The target is a DUF3168 domain-containing protein: MFIIVDFRDIFVKTFVALANDSELIKLLDIDLAEVTDSNERMGKIREQIKESIKPNDILNNNNTRLCIHPETGEWQPSRQVIKYLAVDVHITNDRDEIDRRANKIVKRIIEVLDTRERKLHNLKPLEIGLIGLQYKKDSAEESQSSGWQKYSVVFEYRFLKL

The starting binder is a nanobody (VHH) of 126 residues: EVQLVESGGGLVQAGDSLRLSCTASGRTSDVQPIAWFRQAPGKEREFVSVIRWFDDATDYADSVRGRFSISADSAKNTVYLQMNSLKPEDTAVYYCAVARGYFIDLLRKAKDYGHWGQGTQVTVSS

This is the structural model for those sequences.
Amino acid sequence: MFIIVDFRDIFVKTFVALANDSELIKLLDIDLAEVTDSNERMGKIREQIKESIKPNDILNNNNTRLCIHPETGEWQPSRQVIKYLAVDVHITNDRDEIDRRANKIVKRIIEVLDTRERKLHNLKPLEIGLIGLQYKKDSAEESQSSGWQKYSVVFEYRFLKL
Amino acid sequence: EVQLVESGGGLVQAGDSLRLSCTASGRTSDVQPIAWFRQAPGKEREFVSVIRWFDDATDYADSVRGRFSISADSAKNTVYLQMNSLKPEDTAVYYCAVARGYFIDLLRKAKDYGHWGQGTQVTVSS
């Protein structure tokens, strides 16, 4: 039996967890101070936290972007299917140099999403697969644009074979 | 389509406790908050409490804070409202509803909710 994973559901759950973290929102320089409408808040956050492999709008402004996408690879040990999700941080050199911002963002993404980190704060795993998202690795990667840096934070998630 | 069924209402004395249940049938997502509202005769629906399933983030109306507690059991698709130290002013029909948004601090008005249950009556006598 093949297990079909709807990435849209995984994206929404990941996005909502990140979007509701006030520390991460501050690290992304998203200004919500005058926002009293839910759709407006969603719109502002979606300018910087996206479902995509890469940002297509860096010419509009130099704001930091997070891109959430499926990562390649699949492992089917015995009774489980293991898949991967990436949260990529795209940040300008200037913004990172102020306070090593990229490292803080990467760390906060892990704290918000990782099942073990969530357990340390008495939170249940995200309802993604069997036990939520489990941090796998993070790495600096080659940026496609001059003046920008890219960091990829990779999580695994697991489903039962049926 | 989501259907919500409230239960656990009844007639109680002031100072008593009562636990309401809201069971969802159909598909709901753990990222959509679920709230309790109440409506006394001749008044508009009033926000009581809200919970977001995935992180158990909660909020309460000031009038019930400290007396009411909201919780969720994801396995049963059920949200509970534990109401302690009940007062005659708590008399109302209690409704549960599914939020249209994801940010519980912006979800205090009835217009922020779709998919309402039919309600359960709570009557608190003096």

The site combines a helical surface of the target with adjoining loops. Target V16, A17, A19, M42 and I45 supply nonpolar surface, with K13, N20 and R41 as polar neighbours. One loop runs through target V35 to D37, and another through K124 to I128. Numbering is sequential along each chain and follows no antibody scheme.

In the starting binder, CDR3 sets Y102 and F103 against the helices, pairs D105 with target R41, and rests L106 on target T36, S38 and R41. In CDR2, R52 hydrogen-bonds to target N20, F54 lies against target V16, A17 and L126, and D56 forms a salt bridge with target K124. CDR1 places V31 on target K13 and V16, and D30 beside target E127.

All structures and binding outcomes here come from computation, not measurement. Each variant is made from, and compared with, the best design so far, called the parent.

## Variant 1: Y102F and L106E

With Y102F and L106E in CDR3, the binder is predicted to bind far more weakly. In the parent, Y102 lies against target V16 and M42, while L106 covers target T36, S38 and R41. The first edit removes only a hydroxyl, and the second replaces a hydrophobic side chain with an acid. The variant has no reliable modelled position on the target, so its contacts are unknown, and this pair alone cannot show which edit is responsible.

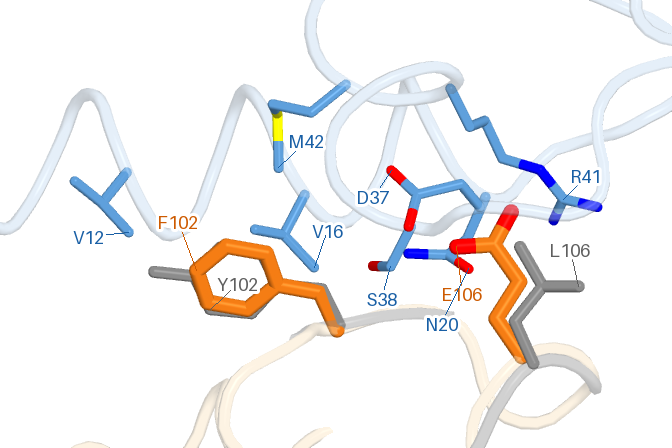
L106E and Y102F laid onto the parent's pose near target V16, S38, R41 and M42, with old side chains gray, new ones orange and target residues blue. In every panel, a dashed line is a polar contact in that particular model; the discussion ignores those that don't recur across predictions.

## Variant 2: G101S and L106E

Pairing G101S with L106E also ranks far worse. G101 in CDR3 only grazes target S38 in the parent, and serine adds a small polar side chain while restricting the backbone. Again the complex is too uncertain to read. Suspicion falls on L106E, which this variant shares with the previous one.

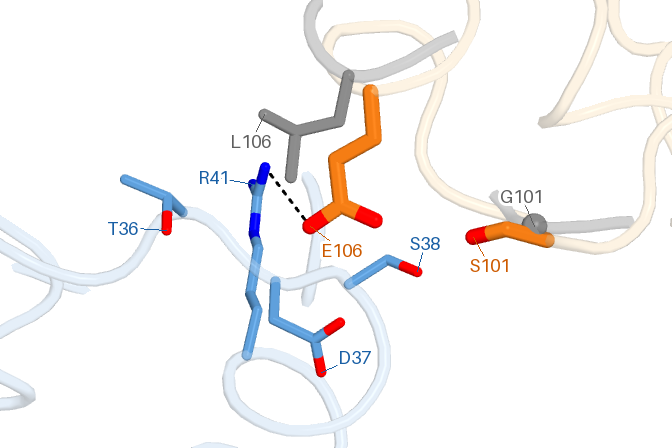
L106E and G101S with target T36, D37, S38 and R41.

## Variant 3: V31M and D55L

Predicted affinity decreases sharply with V31M in CDR1 and D55L in CDR2. The parent's V31 sits against target K13 and V16, whereas D55 makes only marginal contact with target R118 and L123. Methionine may be too long for the valine's place, or losing the aspartate may disturb CDR2. With no dependable pose for the variant, both remain conjectures.

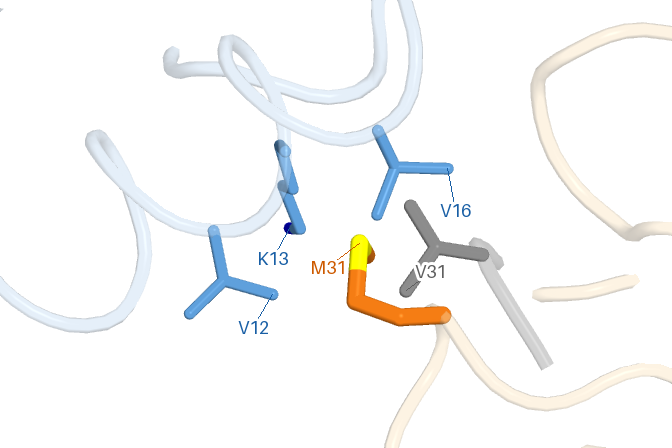
V31M with target V12, K13 and V16.

## Variant 4: Y102F and D105K

The CDR3 edits Y102F and D105K are together predicted to be severely damaging. D105 forms a salt bridge with target R41, and lysine would turn that attraction into a meeting of positive charges. This is a plausible cause, although no trustworthy pose confirms it. Y102F keeps a ring for target V16 and M42, but its own effect cannot be separated out.

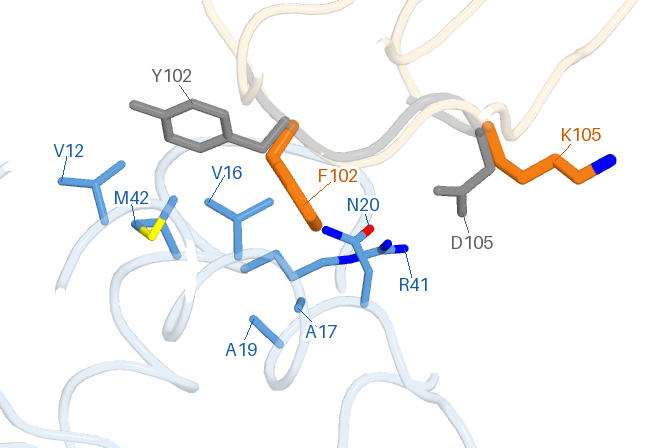
Y102F and D105K laid onto the parent's pose, with target residues including V16, N20, R41 and M42.

## Variant 5: D30S and L106E

The variant carrying D30S and L106E ranks far worse than the parent. D30S removes a CDR1 acid close to target E127, which should ease repulsion, while L106E again puts a charge where leucine meets target T36, S38 and R41. The binder cannot be placed with confidence. Given the other variants containing L106E, the result says little about D30S.

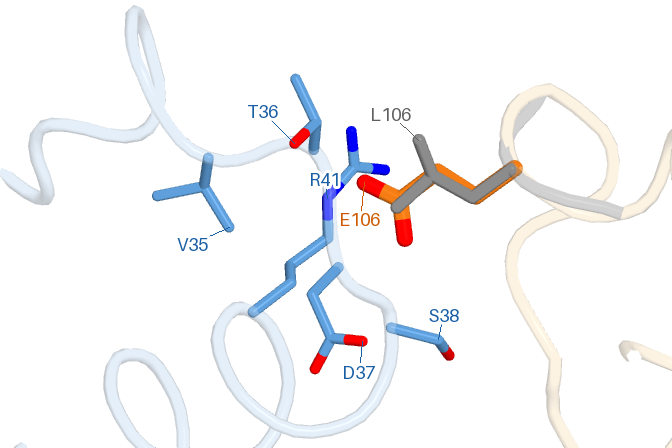
L106E laid onto the parent's pose beside target V35, T36, D37, S38 and R41.

## Variant 6: S29W

S29W in CDR1 is predicted to bind more weakly. Serine only brushes target K13, and the much larger tryptophan only brushes target D9, so the extra bulk finds no real seat. Nearby contacts shift: binder V31 trades target V16 for V12, F54 trades target A17 for K13, R52 reaches target V16, and D30 no longer rests on target E127. The ring may be unsettling its neighbours while contributing little itself.

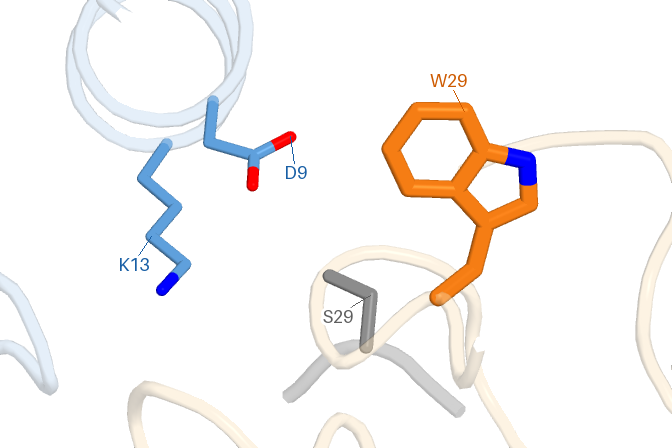
S29W with target D9 and K13.

## Variant 7: L106E

On its own, L106E causes a large decrease in predicted affinity. No reliable pose remains, and this edit is enough to account for variants 1, 2 and 5, though it does not clear their other edits. Target R41 might look like a partner for glutamate, but it already pairs with binder D105, and the acidic target D37 is close by. The likely reading is that position 106 needs to cover this surface with a nonpolar group, and that a carboxylate is costly to withdraw from water here.

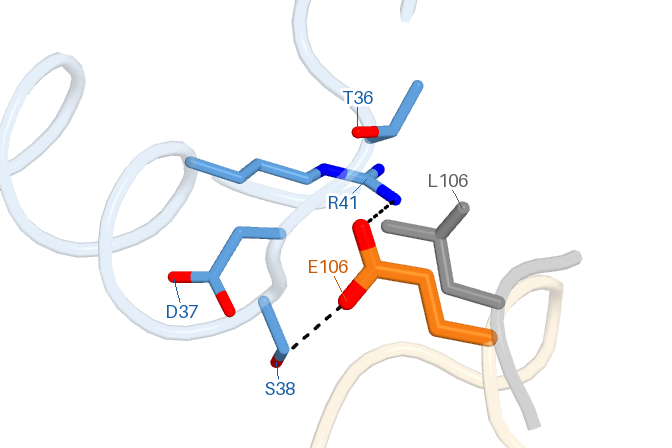
L106E with target T36, D37, S38 and R41.

## Variant 8: R27Y and R52V

Together, R27Y in CDR1 and R52V in CDR2 rank worse. Neither residue at position 27 has a lasting contact with the target. At position 52, valine loses both the hydrogen bond and the packing that arginine has with target N20, making this edit the likelier cause. Elsewhere, binder F54 moves its backbone hydrogen bond from target R118 to E127 and gains contact with target K13 and E127, while binder D30 and V31 lose their packing against target E127 and V16, respectively.

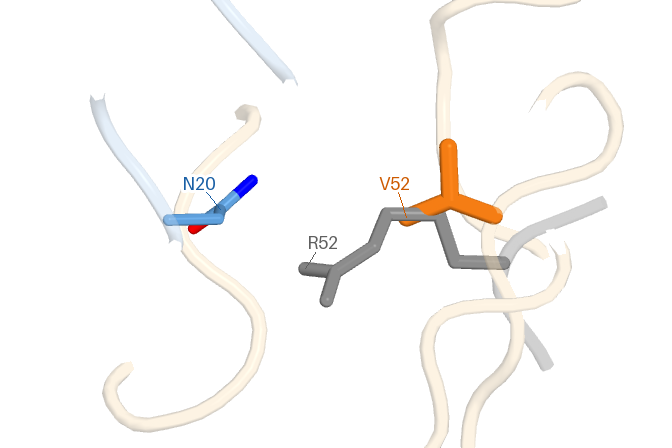
R52V with target N20.

## Variant 9: F54L

F54L in CDR2 is predicted to bind more tightly, and this variant becomes the parent. Leucine keeps the phenylalanine's contacts with target V16, A17 and L126 and adds target K13 and E127. Its backbone now hydrogen-bonds to the backbone of target E127, replacing the bond to R118.

Other binder residues also gain packing: D30 with target K13, V31 with target V12, and D56 with target K124. A smaller side chain that is still hydrophobic seems to let CDR1 and CDR2 settle more closely between helix and loop. The new backbone bond is unlikely to be the whole explanation, since variant 8 has it too.

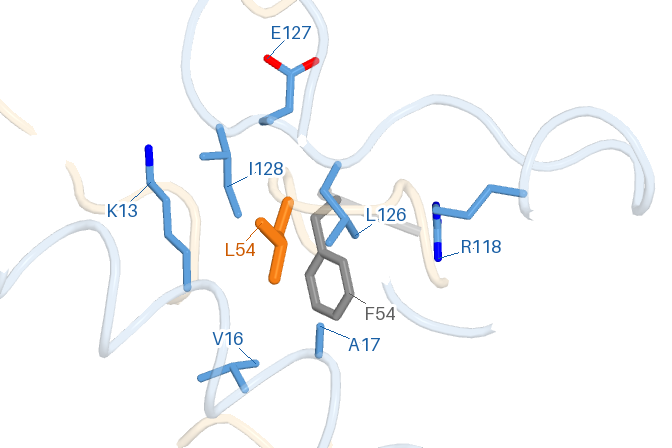
F54L among target K13, V16, A17, R118, L126, E127 and I128.

## Variant 10: R52S

R52S is predicted to be damaging. In this parent, R52 lies against target V16 and N20 and hydrogen-bonds to N20, whereas serine holds no stable contact. The backbone of binder Y102 picks up a hydrogen bond to target N20, apparently without making up the loss, and binder V31 comes away from target V16. Read alongside R52V, this suggests that position 52 needs reach as well as polarity.

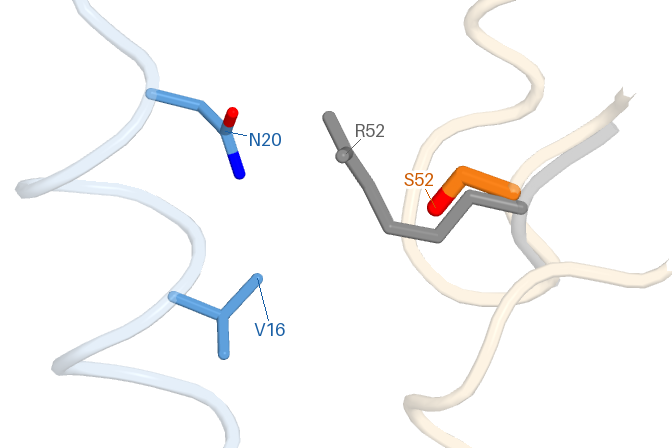
R52S with target V16 and N20.

## Variant 11: L54A and L106I

Combining L54A with L106I gives a variant predicted to bind far more weakly. Alanine gives up the leucine's contacts with target K13, V16, A17, L126 and E127, along with the backbone hydrogen bond, and is left just grazing target K124. Binder D30 also loses its packing with target K13. Isoleucine at 106 still meets target T36, S38 and R41, so the contacts point to L54A, although the edit is not isolated. Position 54 appears to need more bulk than a methyl group.

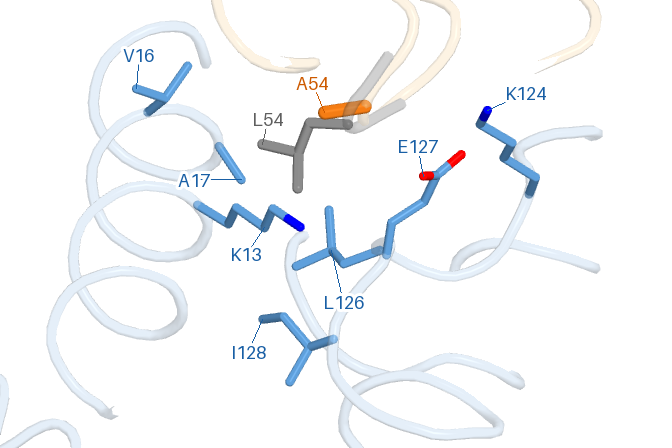
L54A with target residues including K13, V16, A17, K124, L126 and E127.

## Variant 12: W53R and L106F

Predicted affinity increases with W53R and L106F, and both are carried forward. Phenylalanine at 106 retains target T36, S38 and R41 and extends to D37, consistent with a broad nonpolar face covering more of this patch. In CDR2, R53 makes the same hydrogen bond to target K124 as W53, through its backbone. The visible gain is at 106, but a contribution from W53R cannot be excluded.

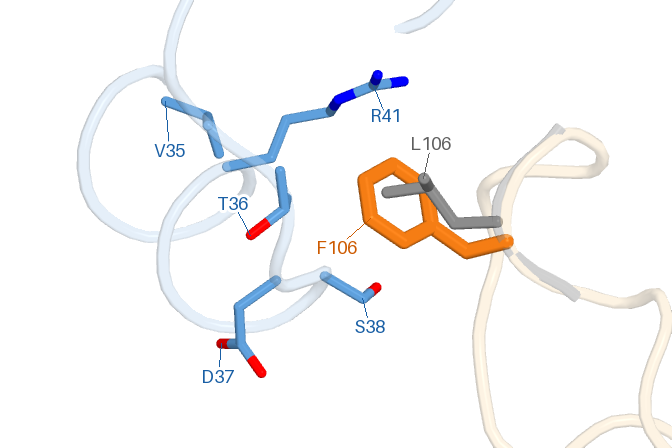
L106F with target V35, T36, D37, S38 and R41.

## Variant 13: F103L and D105Q

F103L with D105Q ranks far worse. In the parent, F103 spans target A19 and N20 on one helical stretch and R41, M42 and I45 on another. Leucine offers less surface for that span, and glutamine at 105 lacks the charge for a salt bridge with target R41. Either loss could matter, and the modelled complex is too uncertain to distinguish them.

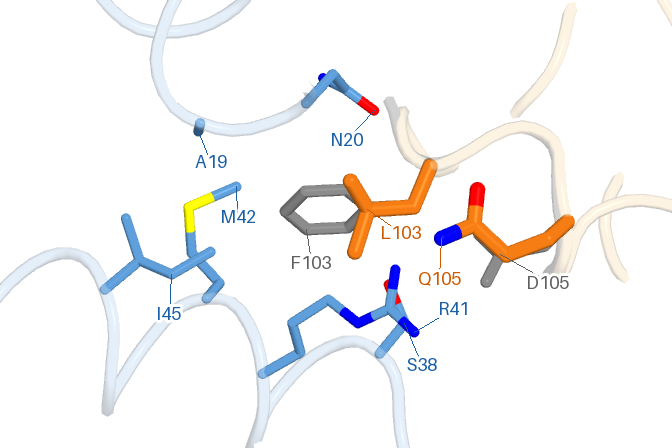
F103L and D105Q laid onto the parent's pose near target A19, N20, S38, R41, M42 and I45.

## Variant 14: L54F and F106A

The pair L54F and F106A is predicted to be heavily damaging. The restored F54 keeps the leucine's contacts with target K13, V16, A17 and L126 and its backbone bond to E127. Alanine at 106, however, loses target T36, D37 and S38 and hardly reaches R41. Elsewhere, binder S74 gains a hydrogen bond to target E127 as D30 loses its packing there. Uncovering the patch under 106 is probably the main cost, though variant 9 suggests that L54F adds to it.

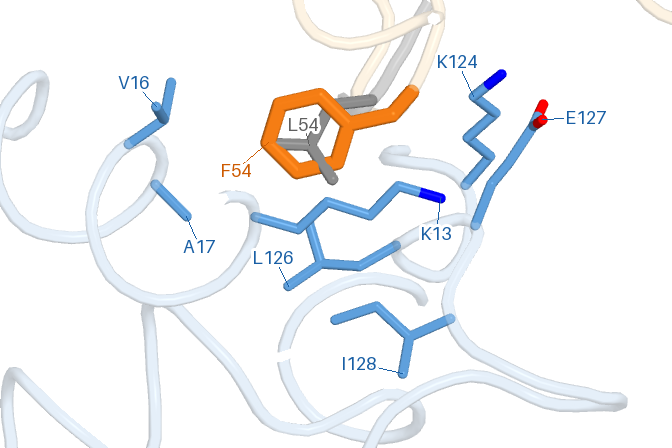
L54F with target residues including K13, V16, A17, L126 and E127.

## Variant 15: D30S and D112E

D30S together with D112E is predicted to be advantageous, and both edits pass into the parent. Before the change, D30 has a salt bridge with target K13 but also sits close to the like-charged target E127. Serine gives up the salt bridge, removes the repulsion and hydrogen-bonds to the backbone of E127. Binder S74, in the framework, also bonds to target E127, and binder L54 gains target I128.

Position 112 in CDR3 has no persistent target contact with either acid, so D30S is the more plausible source of the gain, though it is not tested alone. Any benefit it offers in variant 5 is presumably masked by L106E.

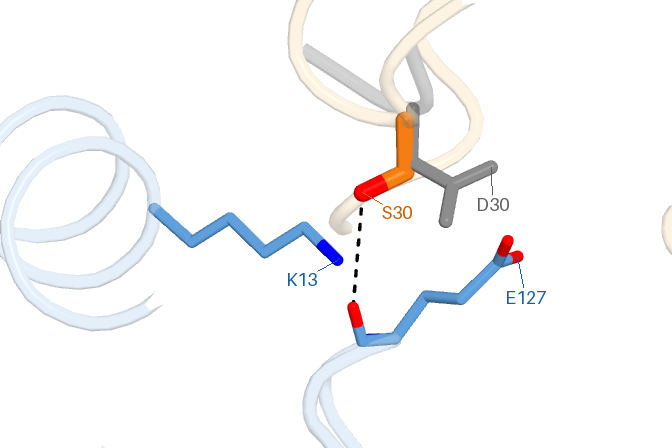
D30S with target K13 and E127.

## Variant 16: F106Y

With F106Y, predicted affinity decreases steeply. The parent's ring lies against target T36, D37, S38 and R41, and adding just a hydroxyl leaves the variant without a credible pose. There may be no room for that group, or no partner to repay its lost hydrogen bonds with water. The second idea would also fit L106E, but there are no new contacts to check it against.

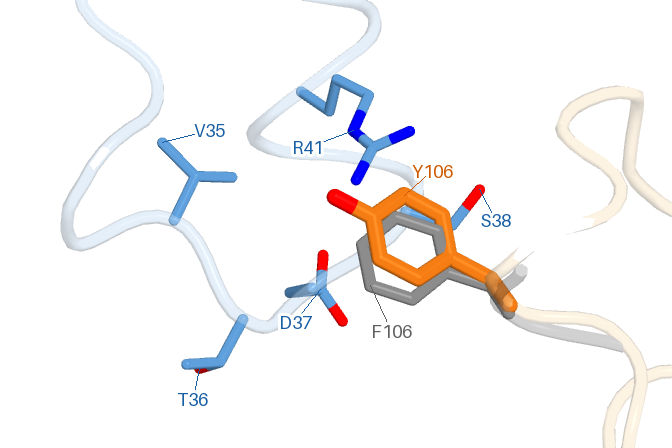
F106Y laid onto the parent's pose beside target V35, T36, D37, S38 and R41.

## The best design and what the target favors

Variant 15 is the best design overall. It carries D30S, W53R, F54L, L106F and D112E, ranks far better than the start, and has a confidently predicted interface.

Its sequence is: EVQLVESGGGLVQAGDSLRLSCTASGRTSSVQPIAWFRQAPGKEREFVSVIRRLDDATDYADSVRGRFSISADSAKNTVYLQMNSLKPEDTAVYYCAVARGYFIDFLRKAKEYGHWGQGTQVTVSS

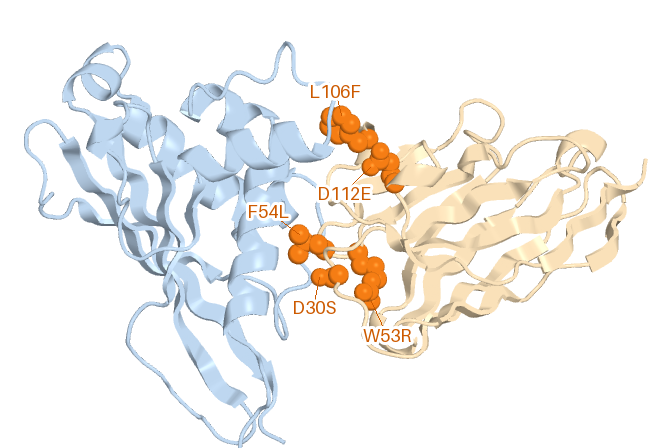
The whole final complex, with the target pale blue, the binder pale orange and the side chains that differ from the start as orange spheres.

The predictions favor well-sized hydrophobic side chains at binder positions 54 and 106. At 54, leucine fits between target K13, V16 and A17 and the L126 to I128 loop, with a backbone bond to E127. Phenylalanine ranks worse there, and alanine loses the contacts. At 106, the best design uses phenylalanine against target T36 to S38 and R41. Leucine and isoleucine also cover most of that patch, alanine does not, and glutamate and tyrosine are each predicted to be severely damaging.

On the helices, the predictions favor keeping binder V31 against target V12, K13 and V16, the aromatic Y102 and F103 around target M42, the long R52 at target N20, and the acidic D105 at target R41. Of these, only R52 is tested by a single edit, so the case for the others rests on contacts and paired edits. Beside target E127, a small neutral hydrogen-bonding residue appears preferable at binder position 30, supported by S74. Binder D56 retains its salt bridge with target K124 but is untested, and the separate value of R53 and E112 is unknown.

The predictions argue against an acid or a ring hydroxyl at binder position 106, short side chains at 52 and tryptophan at 29. Less directly, they also argue against alanine at 54 or 106, an acid at 30, and removing or reversing the charge at 105.